# Nanobody substitutions against an AsnC/Lrp ligand-binding domain

This site asks a binder to handle several kinds of chemistry at once: a cluster of glutamates, an exposed β-strand with backbone groups available for hydrogen bonding, and a partly hydrophobic helix face. The target is a Halogranum transcription regulator AsnC/Lrp ligand binding domain-containing protein, possibly just one domain of it, and the binder is a nanobody. All structures and binding effects here are computed rather than measured, so they may be mistaken.

Target sequence: MVHAYVMVAAESGESPAVLSTISEFENVTESHIVAGEWDLIVEVDADRIYEVLKLVSSNVGTVEGVEATRTYIALE

Starting nanobody: QVQLQESGGGLVQAGGSLRLSCAASGITIIGSALAWYRQTPGKQRERIAIIYILGKIKYVDSVKGRFTISRDDAKNTMYLQMNSLIPEDTAVYYCNLRSFGPLETEEFWGRGTQVTVSS

Numbering runs sequentially along each chain, without an antibody scheme. Residues belong to the nanobody unless marked as the target's. At the start, framework R47 forms a salt bridge with target E11, CDR2 meets target E11, T62 and E64, and CDR3 follows the target strand from E67 to T71.

## K56H

K56, in CDR2, packs against target E64 and forms a salt bridge with it. If K56H is tested, it should come out ahead of the starting design. Histidine keeps the packing and hydrogen-bonds to the glutamate, while I53 loses touch with target T62. A compact ring may hold its donor in place more easily than flexible lysine. K56H is carried forward.

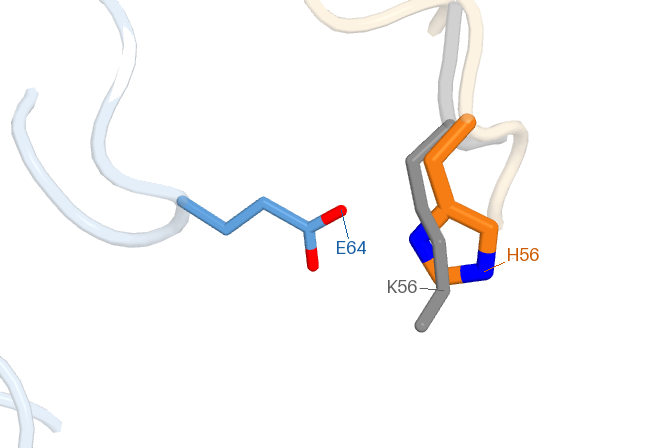
K56H beside target E64, with the old side chain in gray, the new one in orange and target residues in blue. Here and below, any dashes link polar atoms that lie close in one sampled model; some don't hold up in repeat predictions, and the text doesn't count them.

## R98K

R98, in CDR3, rests against target E67. The predicted verdict on R98K is that it is inconsequential. Lysine keeps that contact and hydrogen-bonds to the glutamate's backbone, suggesting that either long, positive side chain will serve. R98 stays.

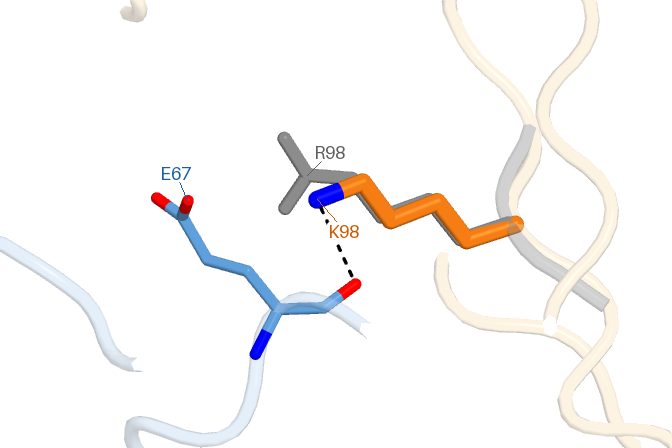
R98K beside target E67.

## H56K and P102T

This mutant restores K56 in place of the histidine bonded to target E64. It also replaces CDR3's P102, which lies against target L53 and makes a backbone hydrogen bond to target T71. Versus the best design so far, it is probably an equally good binder. The salt bridge returns, T102 only grazes target L53, and I53, K58 and F100 gain contacts. Gains and losses may cancel, and neither substitution is kept.

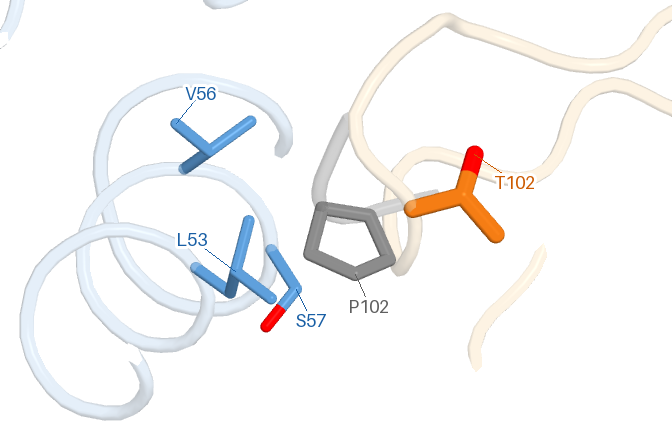
P102T with target L53, V56 and S57.

## R98H

R98H puts a ring in place of the arginine against target E67. It is predicted to render the binder far less potent. No reliable binding arrangement emerges, but histidine is shorter and mostly uncharged, so it may suit the glutamate poorly.

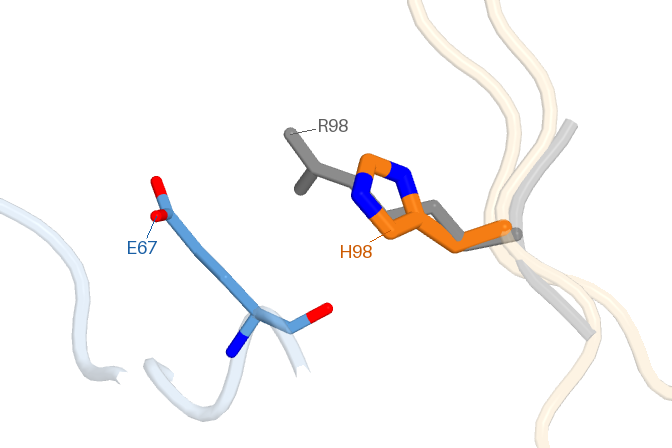
R98H beside target E67.

## R98N

R98N offers target E67 a small, neutral amide instead of arginine. If tested, it should fall behind the best design so far. Asparagine hardly reaches the glutamate. Length and charge plausibly both matter, though they don't explain why histidine fares worse still.

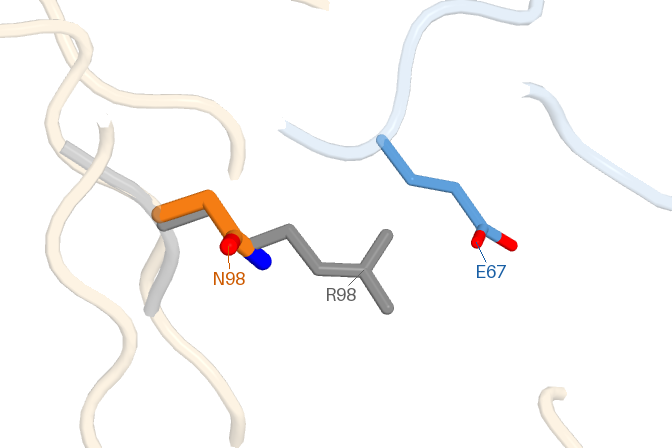
R98N beside target E67.

## P102M

P102M replaces the proline that touches target L53 and bonds to target T71. The computed verdict is beneficial. Methionine keeps the backbone bond and spreads across target I49, V52 and L53, probably because its flexible, nonpolar chain can follow the helix surface. I53 regains target T62, while F100 adds a backbone hydrogen bond to target S57 and contact with target A68. P102M joins K56H.

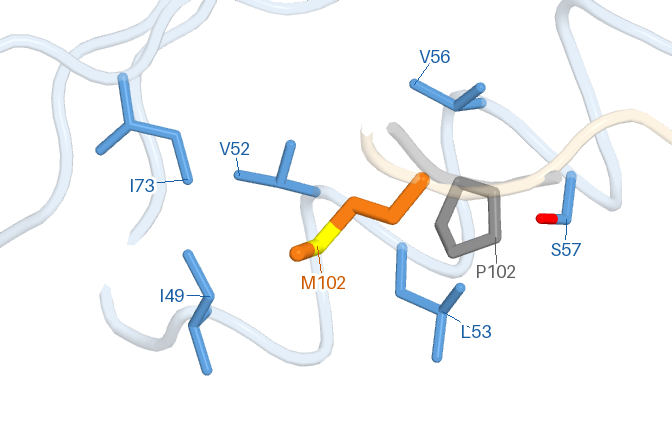
P102M with target I49, V52, L53, V56, S57 and I73.

## L54H

L54, in CDR2, leans on target T62. Versus the best design so far, L54H is probably the weaker binder. Histidine keeps the contact and adds a hydrogen bond to the threonine's backbone. That bond may not repay the cost of stripping water from a polar ring, and L54 stays.

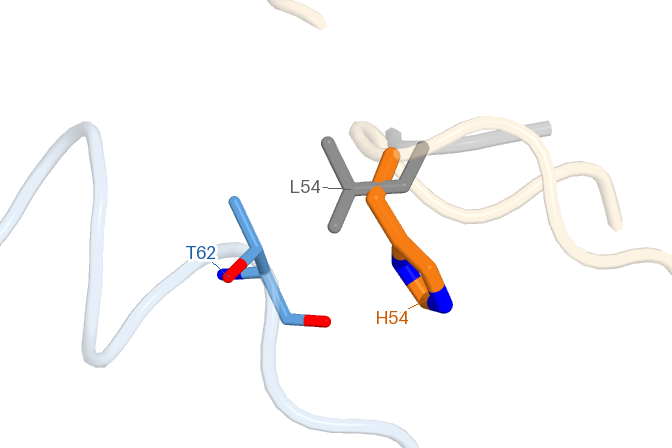
L54H beside target T62.

## Y52N

Y52, in CDR2, hydrogen-bonds to target E11 and packs against target E64. Y52N is expected to make the binder much less potent. The mutant cannot be placed on the target with confidence. Asparagine can donate a hydrogen bond, but likely lacks the reach and surface to serve both glutamates.

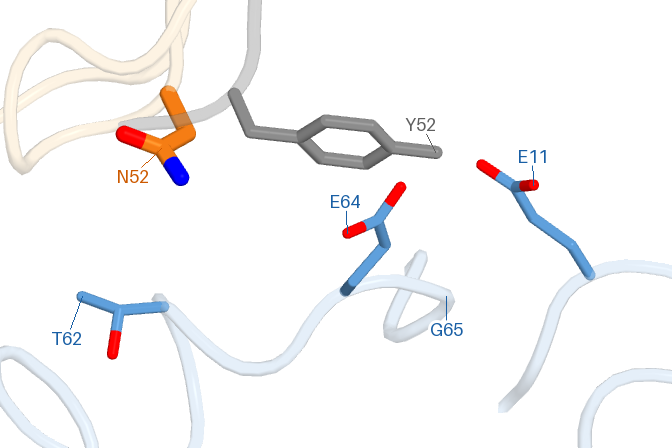
Y52N with target E11, T62, E64 and G65.

## F100V

F100, in CDR3, covers target G61 and V66 through T69, and its backbone bonds to target S57. If F100V is tested, it should finish level with the best design so far. Valine sits against target V56, S57 and G61 instead. M102 loses its backbone bond and part of its helix contact, while Y52 and L103 gain packing, which may compensate. F100 stays.

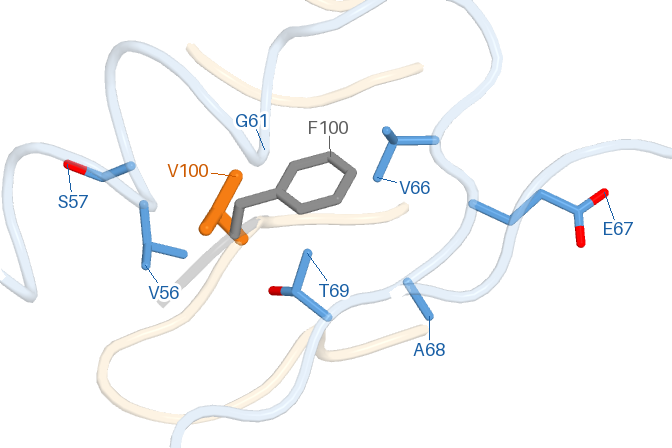
F100V with target V56, S57, G61 and V66 through T69.

## E104P and T105F

In CDR3, E104 forms a salt bridge with target R70, and T105 touches target A68 and hydrogen-bonds to target T69 through backbone and side chain. Together, E104P and T105F are predicted to be severely detrimental. No dependable complex results. Proline removes a charge and constrains the backbone, while phenylalanine swaps a hydroxyl for bulk, so either could be responsible.

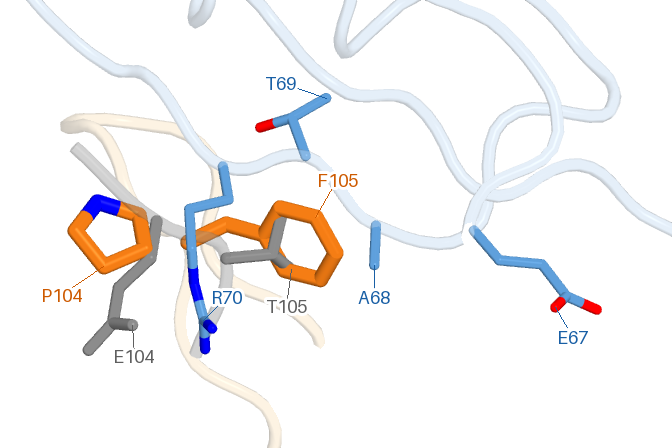
E104P and T105F overlaid on the earlier design's pose, with target E67 through R70.

## M102Y

M102Y places an aromatic ring where methionine meets target I49, V52 and L53. Versus the best design so far, it is probably a much weaker binder. Its position on the target is uncertain. Tyrosine may be too broad and rigid for a patch that accommodates methionine and smaller residues.

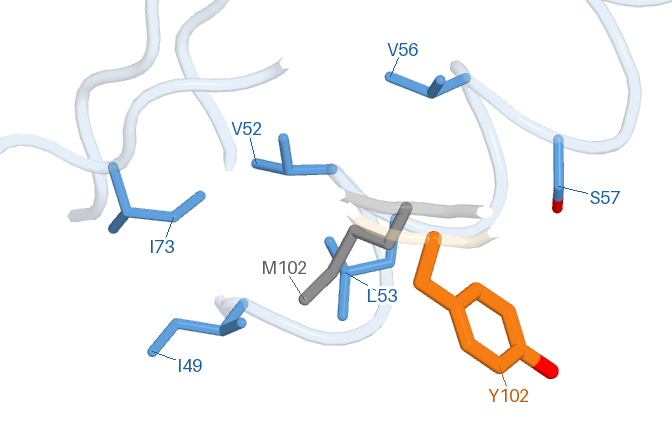
M102Y with target I49, V52, L53, V56, S57 and I73.

## Y52F

Y52F removes only the hydroxyl that bonds to target E11, leaving the ring that lies against target E64. This is predicted to cut binding potency sharply. The model finds no convincing way to dock the mutant. So small a difference points to the hydroxyl as essential.

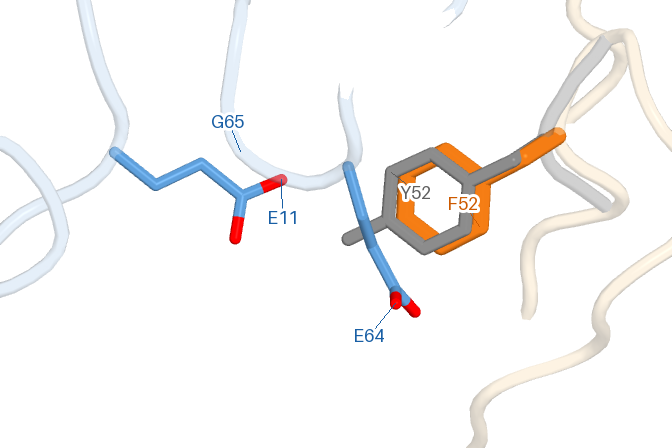
Y52F with target E11, E64 and G65.

## I53H and E104R

I53, in CDR2, touches target T62, and E104 pairs with target R70. If I53H and E104R are tested together, they should land far behind the best design so far. H53 keeps its contact, but R104 brings a positive charge up against target R70, and F100 loses target V66, A68 and T69. Repulsion is a likely cause, although histidine's share is unknown.

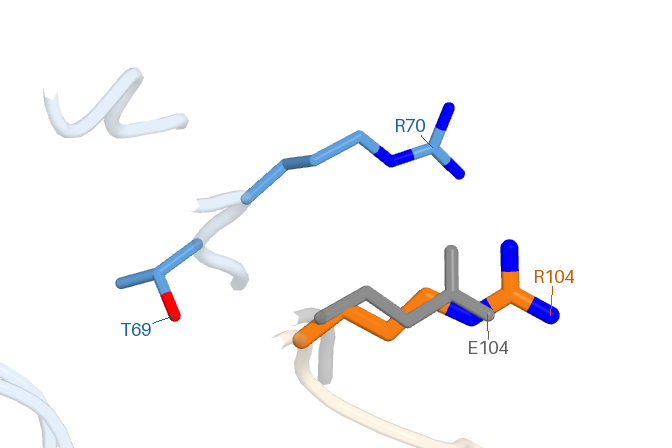
E104R with target T69 and R70.

## Y52W

Y52W enlarges the ring that links target E11 and E64. The modelled verdict is strongly detrimental. Tryptophan lies against target E64 and G65 without bonding to target E11, and F100 loses its bond to target S57. As with asparagine and phenylalanine, the trouble seems to be the lack of a well-placed donor.

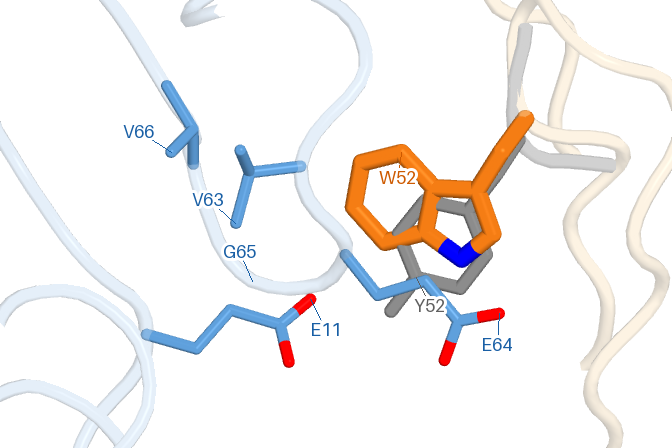
Y52W with target E11 and V63 through V66.

## I53V and K58R

Both substitutions lie in CDR2, where I53 touches target T62 and K58 only brushes target E14 and E64. Versus the best design so far, this mutant is probably the stronger binder. Valine keeps the threonine contact, and R58 forms salt bridges with target E11, E14 and E64. Y52 gains packing against target E11, while F100 loses target T69. Arginine's broad charged group plausibly suits the acidic cluster, but neither substitution is tested alone. Both are carried forward.

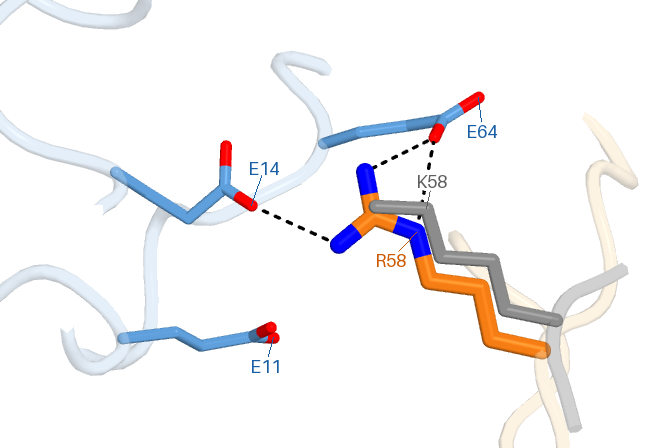
K58R with target E11, E14 and E64.

## V53Y

V53Y greatly enlarges the side chain against target T62. It is expected to leave the binder far less potent. No trustworthy binding mode appears, perhaps because a spot that takes valine or isoleucine has no room for a ring.

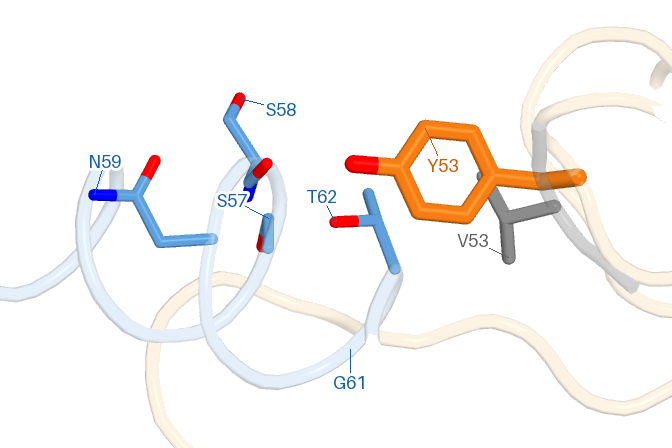
V53Y overlaid on the earlier design's pose, with target S57, S58, N59, G61 and T62.

## L103F

L103, in CDR3, pairs backbone to backbone with target T71. If L103F is tested, it should match the best design so far. The hydrogen bond persists, and the ring adds no contact that would set it apart. L103 stays.

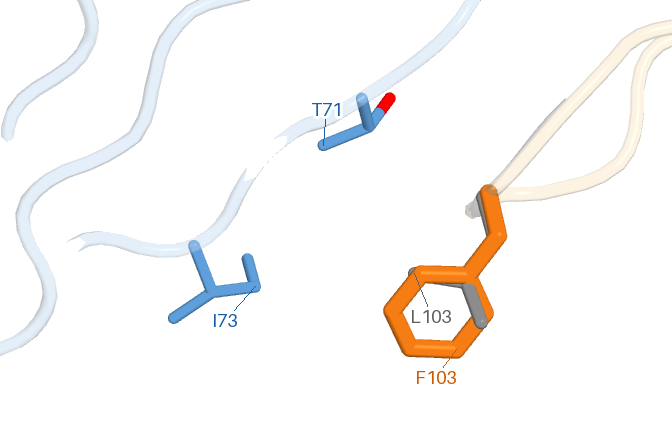
L103F with target T71 and I73.

## L103S

L103S puts a small polar side chain on the backbone that pairs with target T71. The predicted effect is heavily detrimental. The pairing survives, yet F100 loses its bond to target S57, and M102 loses target I49 and V52. A large hydrophobic residue here may brace the loop and so position its neighbors.

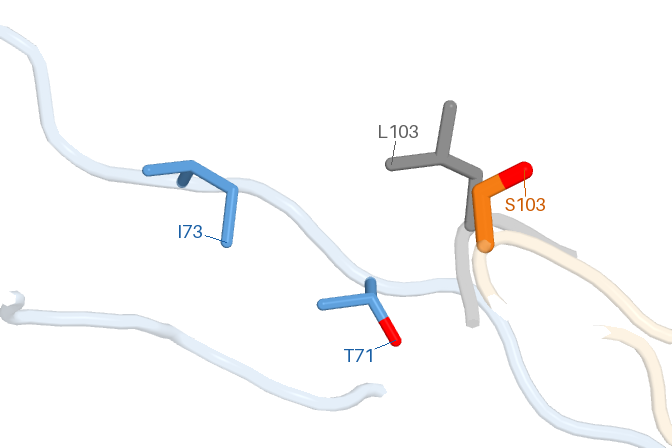
L103S with target T71 and I73.

## F100I

F100 at this stage touches target G61, V66 and E67, with its backbone bonded to target S57. Versus the best design so far, F100I is probably far weaker at binding. Isoleucine touches only target G61 and T69, M102 loses target V52, and T105 loses a hydrogen bond to target T69. The contacts don't explain why the similar valine is tolerated, though that mutant predates I53V and K58R.

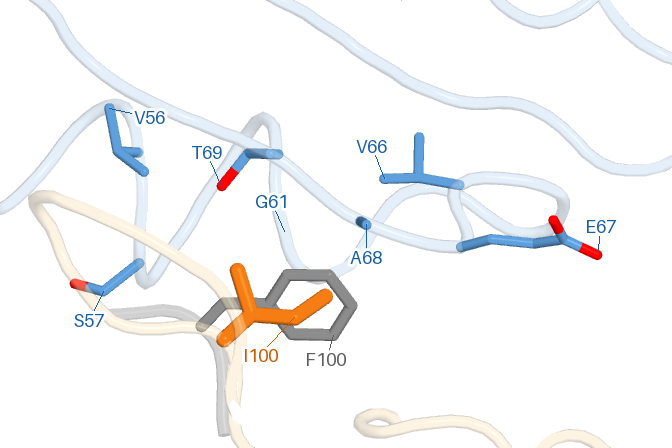
F100I with target V56, S57, G61 and V66 through T69.

## The resulting design

The best design overall carries I53V, K56H, K58R and P102M. It is predicted to bind far better than the starting nanobody, with a confidently modelled interface.

Final nanobody: QVQLQESGGGLVQAGGSLRLSCAASGITIIGSALAWYRQTPGKQRERIAIIYVLGHIRYVDSVKGRFTISRDDAKNTMYLQMNSLIPEDTAVYYCNLRSFGMLETEEFWGRGTQVTVSS

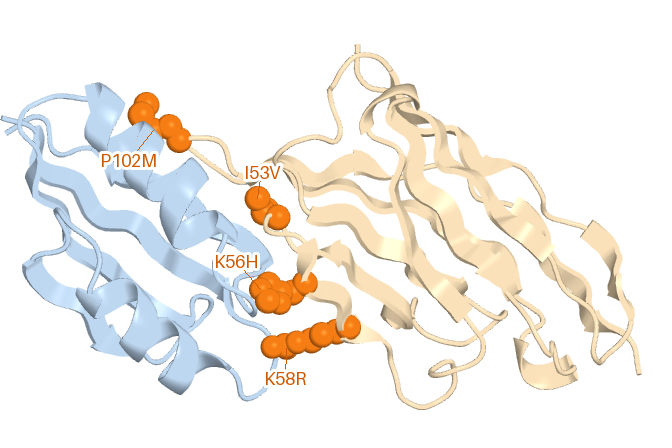
The final complex, with the target in pale blue, the binder in pale orange and side chains that differ from the start as orange spheres.

## What this target wants

At the target's E11, E14 and E64, the predictions favor positive charges and well-placed donors: R47, H56, R58 and especially the hydroxyl of Y52. Beside target T62, they favor aliphatic residues at 53 and 54 over rings.

In CDR3, they favor arginine or lysine at 98 against target E67 and flexible, nonpolar methionine at 102 against the helix. Phenylalanine is the safer choice at 100, and 103 appears to need a large hydrophobic side chain. E104 and T105, examined only in double mutants, are best left to pair with target R70 and T69. The predictions argue against short side chains at 98, isoleucine at 100, tyrosine at 102, serine at 103 and a positive charge facing target R70.